# Fitting a minibinder to the loops of a cytochrome c domain

How do you get a bundle of helices to hold on to a surface made mostly of charged loops? Our site mixes lysines and arginine with a run of acidic residues and a few nonpolar side chains. Water already serves those charges well, so a binder must compensate for whatever water it displaces.

The target is a cytochrome c domain-containing protein from Verrucomicrobiota: MKPTLLTLSAMAFAIGSLSITNASAQDAPVDFEKQILPILDAKCMSCHAKEHEDNGRIKKPKSGLALDSATAIMKGGKVEPEKTVVAGKADESWLLKSLLLPEDDDMFMPPKGDHVTPEEQALIKQWIEQGANFGAWKGNE

We start from this 86-residue minibinder: PSYEEILREFEESLQEIKERVMDSDDEEENREIVRQAKEVYRRFKRRVRGSREAVRKVERRMRRFVKFLVDFLDGVSEEEFEDVLR

Co-folded model of the target and the binder:
Amino acid sequence: MKPTLLTLSAMAFAIGSLSITNASAQDAPVDFEKQILPILDAKCMSCHAKEHEDNGRIKKPKSGLALDSATAIMKGGKVEPEKTVVAGKADESWLLKSLLLPEDDDMFMPPKGDHVTPEEQALIKQWIEQGANFGAWKGNE
Amino acid sequence: PSYEEILREFEESLQEIKERVMDSDDEEENREIVRQAKEVYRRFKRRVRGSREAVRKVERRMRRFVKFLVDFLDGVSEEEFEDVLR
């Protein structure tokens, strides 16, 4: 009986699967949870998260803008209510416009720490232009 | 120092206040931020008083910054700045 014919095909398969991670943001649908949410988490949510307690203090989202749920993102904040994300219209969406302001503009975001890079800005723009789909993500409702 | 240099220092002071606004957690701190913004404005307006153009730049810049403070600080209105802008 010949028991040995199946041993090496599985490892070649696993290596080939890594090419999926290179999907172009220009051609493929942007995955909000995998591609946009990490940007928001790293650079926005320290100041733009839903009201919560931290060290015995109540922290509120700055300018009333919370970015940690799909409902809150679409609601927007005080500056541009319901215009933080305008599906299909990235140039009208405050989320992107605030990142593109001159650095000395008061509304330029983020005000401290690492800026959102041109590559990250392009990804946010593409996500909005594709209709701002959140997939299954709902966040901190 | 030149008026351009003084205007850069003014901008740096406003950036420090902007960062404080983003870290603020309560209304007492918000009131302190408002007092700081007014004091910074008075100081820099005084430092540039020899140039009408520089005074206008400081005033215009402060009017824009007040709009930011009103948007980002709970319980703050433009009326709170009338004593320094009028």
């Amino acid at each position: 009986m010949k028991p040995t014919l199946l041993t090496l095909s599985a490892m070649a398969f696993a290596i080939g699967s890594l090419s999926i991670t290179n999907a172009s943001a220009q051609d493929a649908p942007v995955d909000f949870e995998k591609q946009i949410l990490p940007i928001l988490d790293a650079k926005c949510m320290s100041c733009h998260a839903k009201e919560h307690e931290d060290n015995g203090r109540i922290k509120k989202p700055k300018s009333g803008l919370a970015l940690d749920s799909a409902t809150a993102i679409m609601k927007g904040g005080k500056v541009e209510p319901e215009k933080t994300v305008v599906a299909g219209k990235a140039d009208e969406s405050w989320l992107l416009k605030s990142l593109l302001l001159p650095e000395d503009d008061d509304m330029f975001m983020p005000p401290k720490g690492d800026h959102v890079t041109p590559e990250e800005q392009a990804l946010i723009k593409q996500w909005i232009e594709q209709g701002a789909n959140f997939g299954a993500w709902k966040g901190n409702e | 120092p030149s008026y351009e240099e003084i205007l850069r220092e003014f901008e740096e002071s406003l950036q420090e206040i902007k960062e404080r606004v983003m870290d603020s957690d309560d209304e007492e701190e918000n009131r302190e931020i408002v007092r700081q913004a007014k004091e910074v404005y008075r100081r820099f307006k005084r430092r540039v008083r020899g140039s009408r153009e520089a005074v206008r730049k400081v005033e215009r810049r402060m009017r824009r910054f007040v709009k930011f403070l009103v948007d980002f600080l709970d319980g703050v209105s433009e009326e709170e700045f009338e004593d320094v802008l009028r």

Every structure here, and every gain, loss or tie in binding, is computed rather than measured. Each candidate carries edits to the working design, our best binder up to that point.

## Helix 3 and the loop after helix 1

If we make p.Asp71Gly and p.Phe72Met, predicted binding is comparable, so we keep the starting design. Asp71 rests against target Val79 and makes a backbone hydrogen bond to Lys78; glycine bonds to target Ser63 instead. Methionine keeps the phenylalanine's contacts with target Lys62, Ser63 and Met109 but loses Met107. These changes may be minor, or may offset each other.

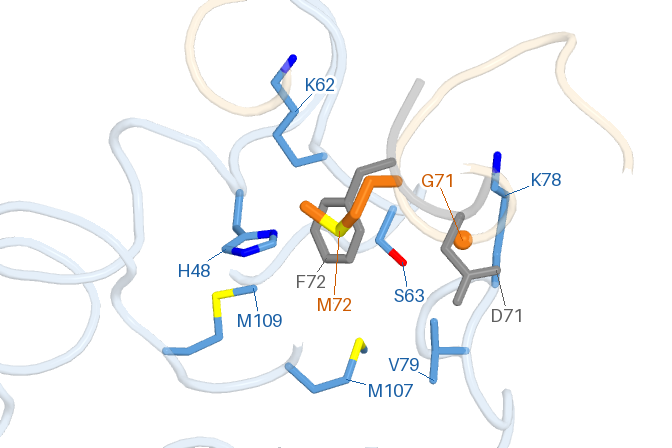
Here are p.Phe72Met and p.Asp71Gly near target Ser63, Lys78 and Met107, with old side chains gray, new ones orange and target residues blue. In every panel, a dashed line is a polar contact in that particular model; the discussion ignores those that don't recur across predictions.

The p.Arg61Gln edit is predicted to compromise affinity, and we drop it. Arg61, on helix 3, forms a salt bridge with target Asp106; with neutral glutamine, the binder has no reliable placement. Since this edit comes alone, it suggests that the bridge matters.

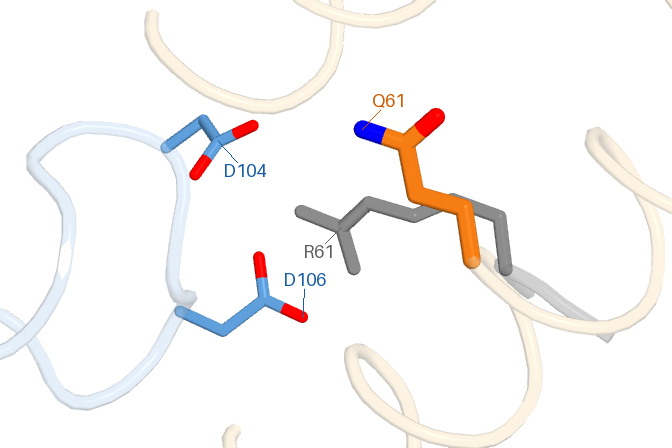
The p.Arg61Gln edit appears beside target Asp104 and Asp106.

Now p.Ser24Asp, p.Asp26Tyr and p.Arg61Tyr are worth a look, because together they impair modelled binding. In the working design, Ser24 makes a backbone hydrogen bond to target Lys62, while Asp26 and Arg61 pair with target Arg57 and Asp106. The candidate's position is uncertain, but neither tyrosine can supply the charge it replaces.

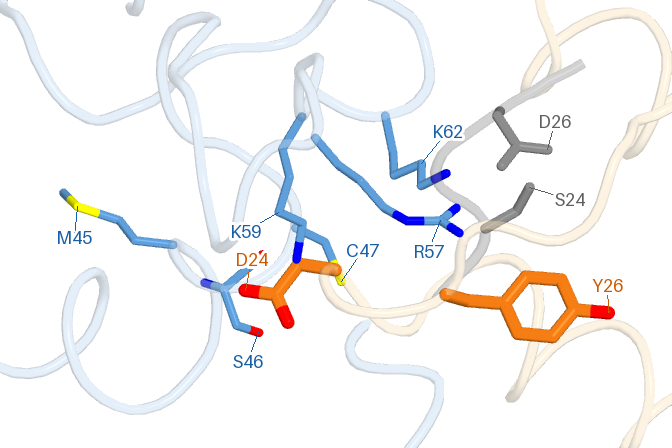
Laid onto the earlier design's pose, p.Ser24Asp and p.Asp26Tyr appear near target Arg57, Lys59 and Lys62.

Following p.Glu11Asn, p.Val21Asp and p.Arg61Lys, computed affinity falls below that of the working design. Glu11 only grazes target Asp104, and Val21 bonds through its backbone to target Lys62. No dependable complex emerges after the edits, so keeping a positive charge at binder position 61 is apparently insufficient in this combination.

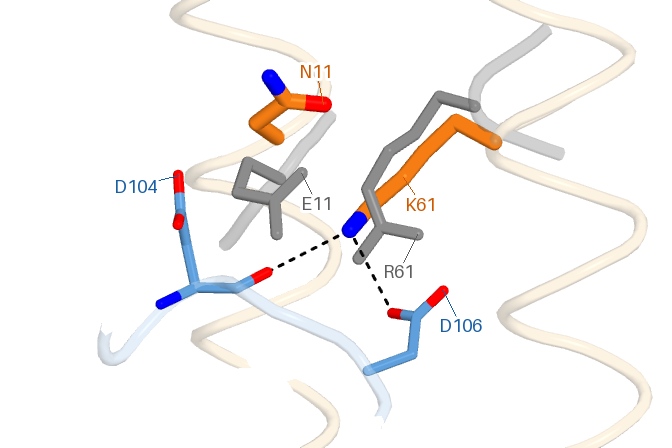
We see p.Arg61Lys and p.Glu11Asn with target Asp104 and Asp106.

Within helix 3, p.Asp71Leu increases predicted affinity, and we carry it forward. The backbone hydrogen bond to target Lys78 goes, but leucine lies against target Lys78, Val79 and Met107. Valine, methionine and the carbon stem of lysine plausibly make better company for a hydrocarbon than for a carboxylate.

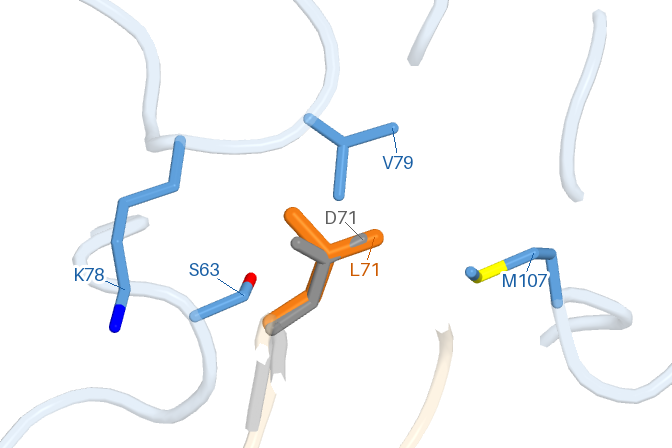
The p.Asp71Leu edit sits among target Ser63, Lys78, Val79 and Met107.

## The acidic loop and the helices around it

If we add p.Gln15Lys, p.Glu19Val and p.Tyr41Val, binding is expected to improve, and all three join the working design. Binder position 15 still just brushes target Asp104, and position 41 makes no lasting contact. Val19, however, settles against target Lys112, which glutamate hardly reached. Binder Met22 and Phe72 also gain contacts with target Met109 and Val79, respectively. The fit may be closer, though we cannot credit any single edit.

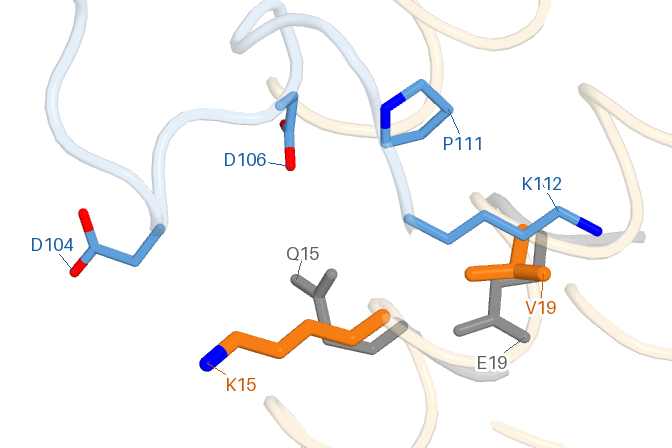
Here p.Glu19Val and p.Gln15Lys appear with target Asp104, Pro111 and Lys112.

Together, p.Val21Glu, p.Phe65Asn and p.Phe68Leu severely compromise predicted affinity. In the working design, Val21 bonds to target Lys62, Phe65 skims target Asp106, and Phe68 covers target Asp106 and Met107. Losing both rings may remove useful surface, but without a trustworthy arrangement we cannot assign blame.

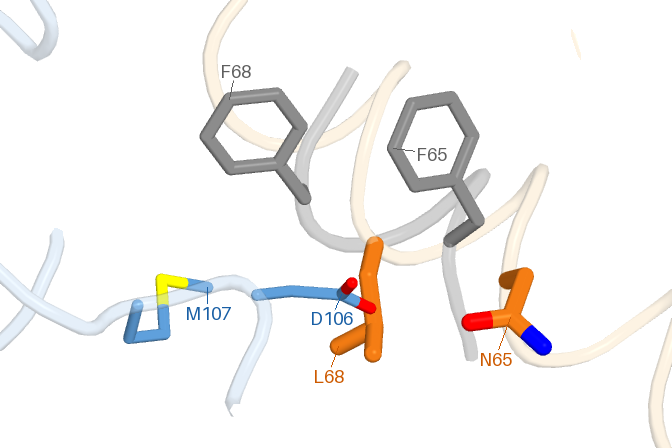
Superimposed on the earlier design's pose, p.Phe68Leu and p.Phe65Asn appear beside target Asp106 and Met107.

The pair p.Lys18His and p.Phe68Val deserves attention, because it greatly impairs computed binding. Lys18, on helix 1, donates hydrogen bonds to the backbone of target Asp105, Asp106 and Phe108. Histidine is shorter and mostly neutral, and valine lacks the reach of binder Phe68. Either could loosen the hold on this loop, though the new geometry is unresolved.

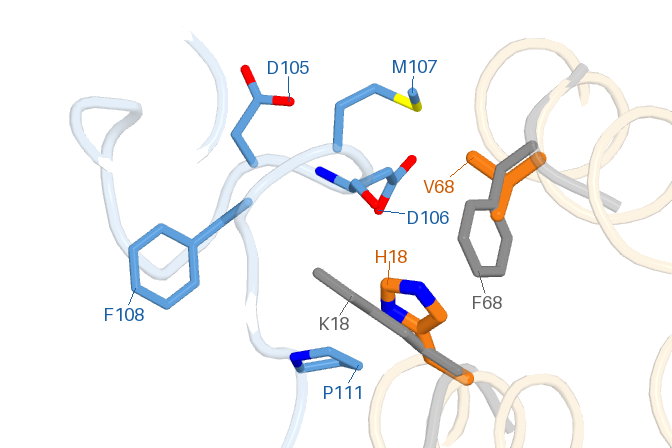
We see p.Lys18His and p.Phe68Val with target Asp105 through Phe108 and Pro111.

After p.Phe44Tyr and p.Phe81Val, modelled affinity rises, and we keep both. These positions, on helices 2 and 4, have no stable contact with the target before or after, and binder Asp25 actually loses a salt bridge to target Arg57. The contacts do not explain this gain.

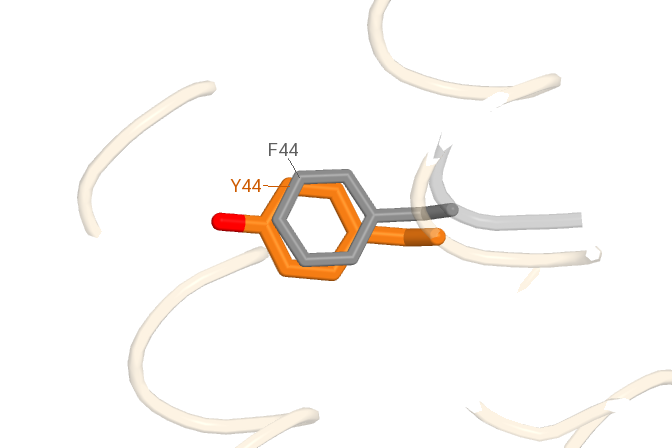
The p.Phe44Tyr edit is shown with no target residue near enough to draw.

## Around target Lys62 and Asp106

Within the binder, p.Ser24Gly, p.Arg61Leu and p.Lys67Glu sharply decrease predicted affinity. Glycine preserves the backbone bond to target Lys62, but leucine gives up the bridge to target Asp106, and glutamate loses a faint touch on target Met107. Given the earlier glutamine result, the missing arginine is our leading suspect.

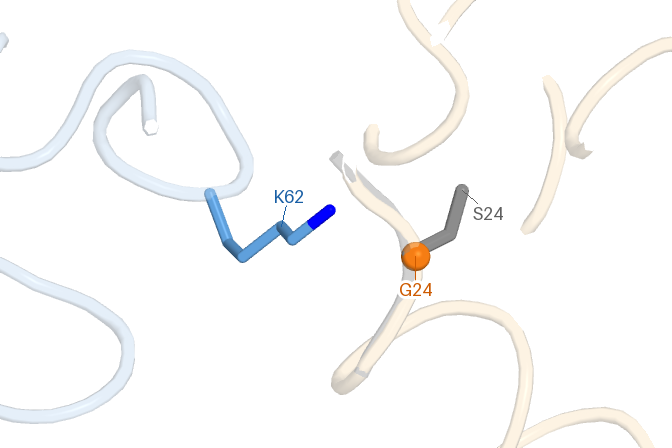
Here is p.Ser24Gly beside target Lys62.

If p.Ser24Gln is made alone, binding is expected to be poorer, so serine stays. The backbone bond to target Lys62 survives, and binder Asp25 even gains a hydrogen bond to the backbone of target Lys60. Nothing in those contacts accounts for the decline.

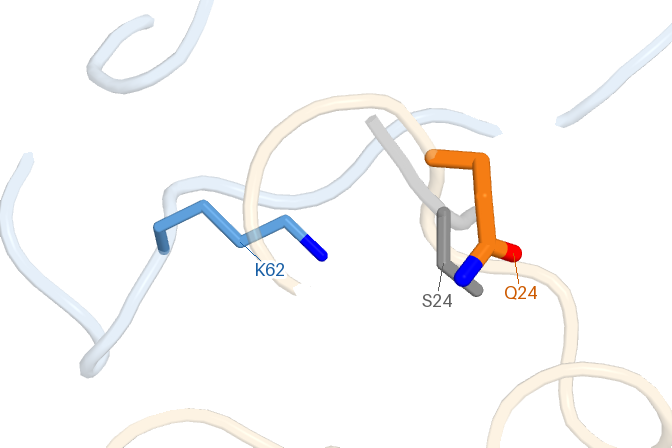
The p.Ser24Gln edit appears with target Lys62.

The edits p.Lys18Arg, p.Glu59Lys and p.Phe72Met badly compromise computed affinity. Arg18 bonds to the backbone of target Asp106 and Phe108 but misses Asp105. Met72 loses target Val79 and Met109, and binder Phe68 loses target Met107; binder position 59 stays out of contact. New bridges from binder Asp25 to target Arg57 and Lys59 do not rescue the candidate. Perhaps lysine's compact tip suits the loop better, or the ring at binder position 72 now matters more.

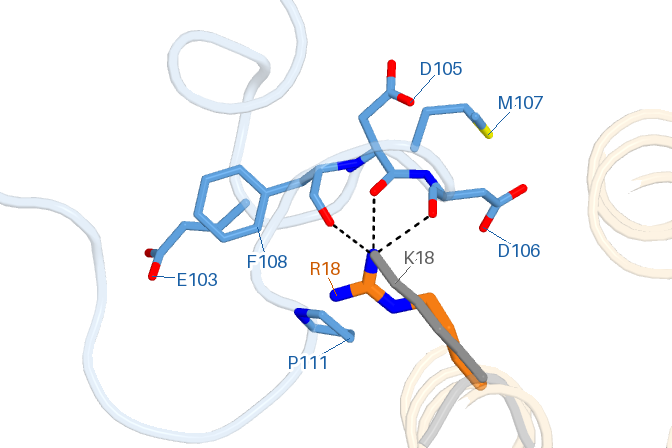
We see p.Lys18Arg among target Asp105, Asp106, Phe108 and Pro111.

Next, p.Glu12Arg and p.Phe65His merit a look, because they improve predicted binding. Both go forward. Histidine lies against target Asp106, as phenylalanine now does, and adds a hydrogen bond to it. A ring with a donor is a sensible partner for aspartate. Arg12 makes no persistent contact, but its reversed charge could also contribute.

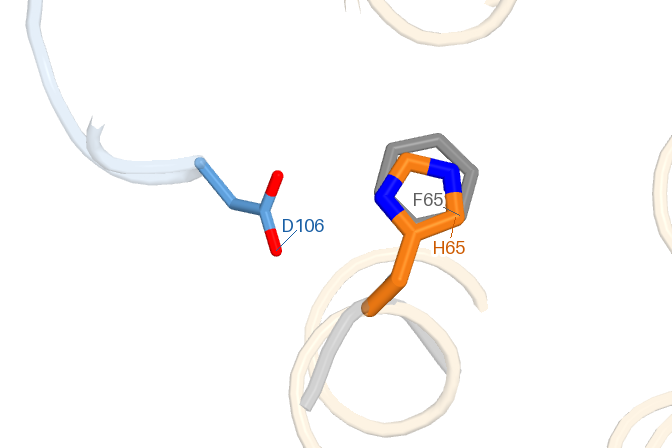
Here is p.Phe65His next to target Asp106.

## The end of helix 1 and the charged rim

Following p.Met22Phe, p.Arg43Glu and p.Met62Ala, computed affinity increases, giving us a new working design. Phe22 meets the same target residues as methionine: Cys47, Lys62, Met109 and Pro111. A broad, rigid ring may fill this largely nonpolar patch better. Binder positions 43 and 62 remain out of steady contact, although indirect effects are possible.

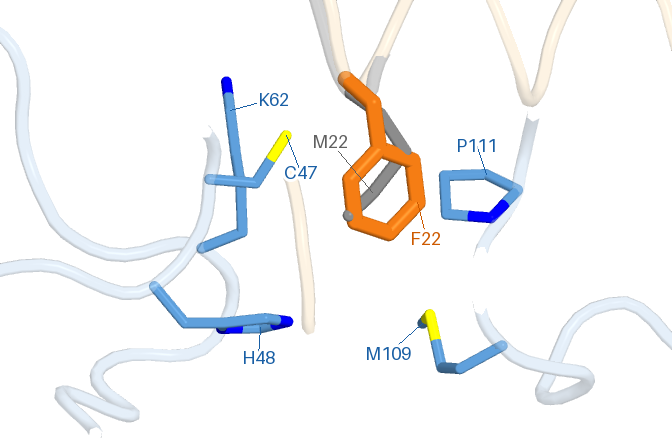
The p.Met22Phe edit sits among target Cys47, Lys62, Met109 and Pro111.

Within that binder, p.Phe22Met, p.Asp25Asn and p.His65Phe decrease predicted affinity. Methionine keeps the same neighbours, Asn25 retains target Lys59 but loses Arg57, and Phe65 cannot hydrogen-bond to target Asp106. Binder Phe68 gains target Met107, and binder Glu11 no longer crowds the like-charged target Asp104, yet these seem too little compensation.

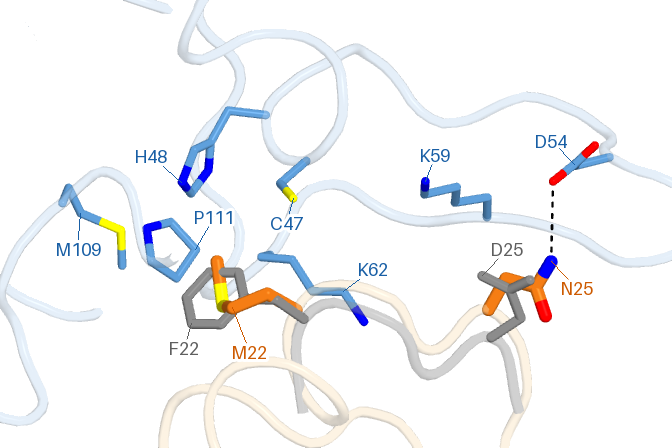
We see p.Phe22Met and p.Asp25Asn with target Cys47, Lys59, Lys62 and Met109.

If we make p.Asp26Gln, p.Glu29Trp and p.Arg61His, binding is expected to be far poorer. Gln26 still touches target Arg57 but cannot form the salt bridge, and His61 loses target Asp106. Trp29, on helix 2, adds no lasting contact. Removing both charge pairs is the likely cost.

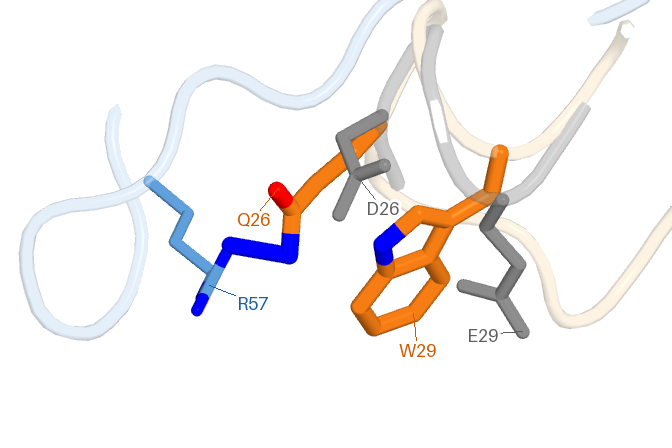
Here p.Asp26Gln and p.Glu29Trp appear with target Arg57.

The edits p.Asp26Glu and p.Arg64Asn leave modelled affinity about level, and the working design stands. Glutamate preserves the bridge to target Arg57, while binder position 64 only grazes target Asp106 either way. Charge seems to matter more than length at binder position 26.

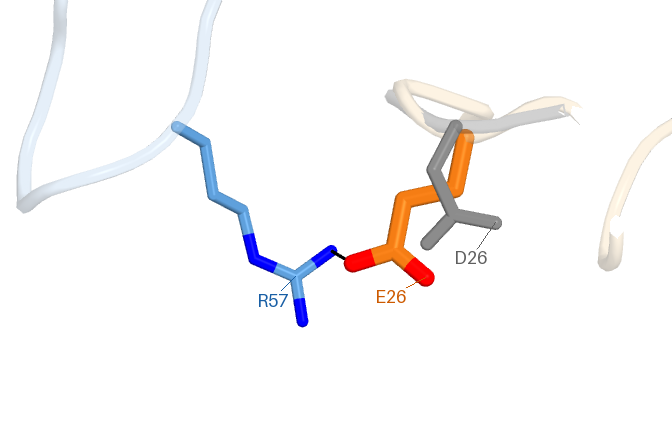
The p.Asp26Glu edit is drawn beside target Arg57.

Taken by themselves, p.Phe22Met and p.His65Phe are worth examining, because they impair predicted binding even with binder Asp25 intact. Methionine again touches the same patch, and the hydrogen bond to target Asp106 again disappears. This supports keeping binder Phe22 and His65, without separating their contributions.

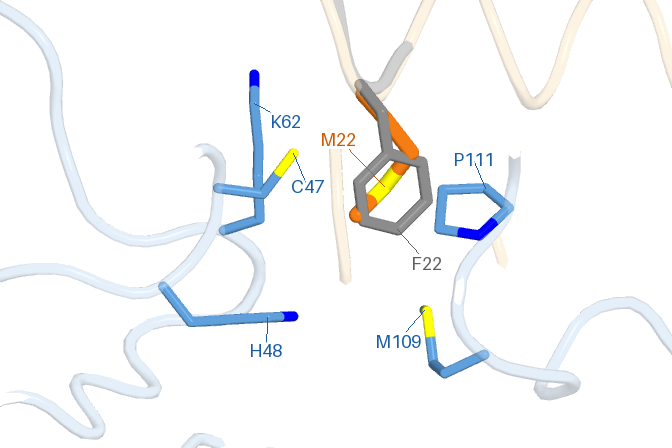
We see p.Phe22Met with target Cys47, His48, Lys62, Met109 and Pro111.

After p.Phe22Tyr and p.Asp74Gly, computed affinity drops far below that of the working design. Tyrosine keeps the phenylalanine's neighbours, but its hydroxyl may be costly to bury. Glycine, in the loop after helix 3, removes a salt bridge to target Lys78. Either or both could be responsible.

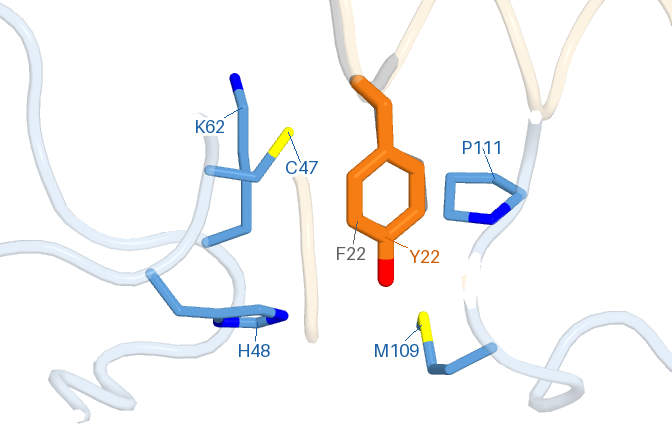
Here is p.Phe22Tyr among target Cys47, Lys62, Met109 and Pro111.

## The whole interface

Our best design carries p.Glu12Arg, p.Gln15Lys, p.Glu19Val, p.Met22Phe, p.Tyr41Val, p.Arg43Glu, p.Phe44Tyr, p.Met62Ala, p.Phe65His, p.Asp71Leu and p.Phe81Val. Its predicted binding is far better than at the start, and its interface is confidently modelled.

Its sequence is: PSYEEILREFERSLKEIKVRVFDSDDEEENREIVRQAKEVVREYKRRVRGSREAVRKVERRARRHVKFLVLFLDGVSEEEVEDVLR

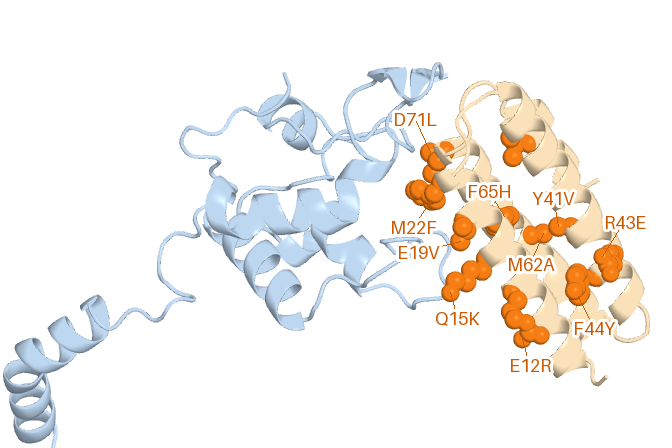
The final complex shows the target in pale blue and the binder in pale orange, with side chains that differ from the start as orange spheres.

So what does this target want? At its acidic loop, the predictions favor binder Lys18 bonding to the backbone, with Arg61, His65 and Phe68 gathered around target Asp106. For packing, they favor binder Phe22 against target Cys47, Met109 and Pro111, and binder Leu71 and Phe72 around target Val79. At the rim, they favor acidic side chains at binder positions 26 and 74, facing target Arg57 and Lys78; binder Asp23 also pairs with target Lys112, though no edit tests it.

Single edits support binder Arg61, Leu71 and serine over glutamine at position 24, while the other preferences are inferred from combinations. With that caution, the predictions argue against replacing the binder's Arg61 or Lys18, shrinking Phe68, putting an acid at position 21, adding a hydroxyl to Phe22, or neutralizing the acids along the rim.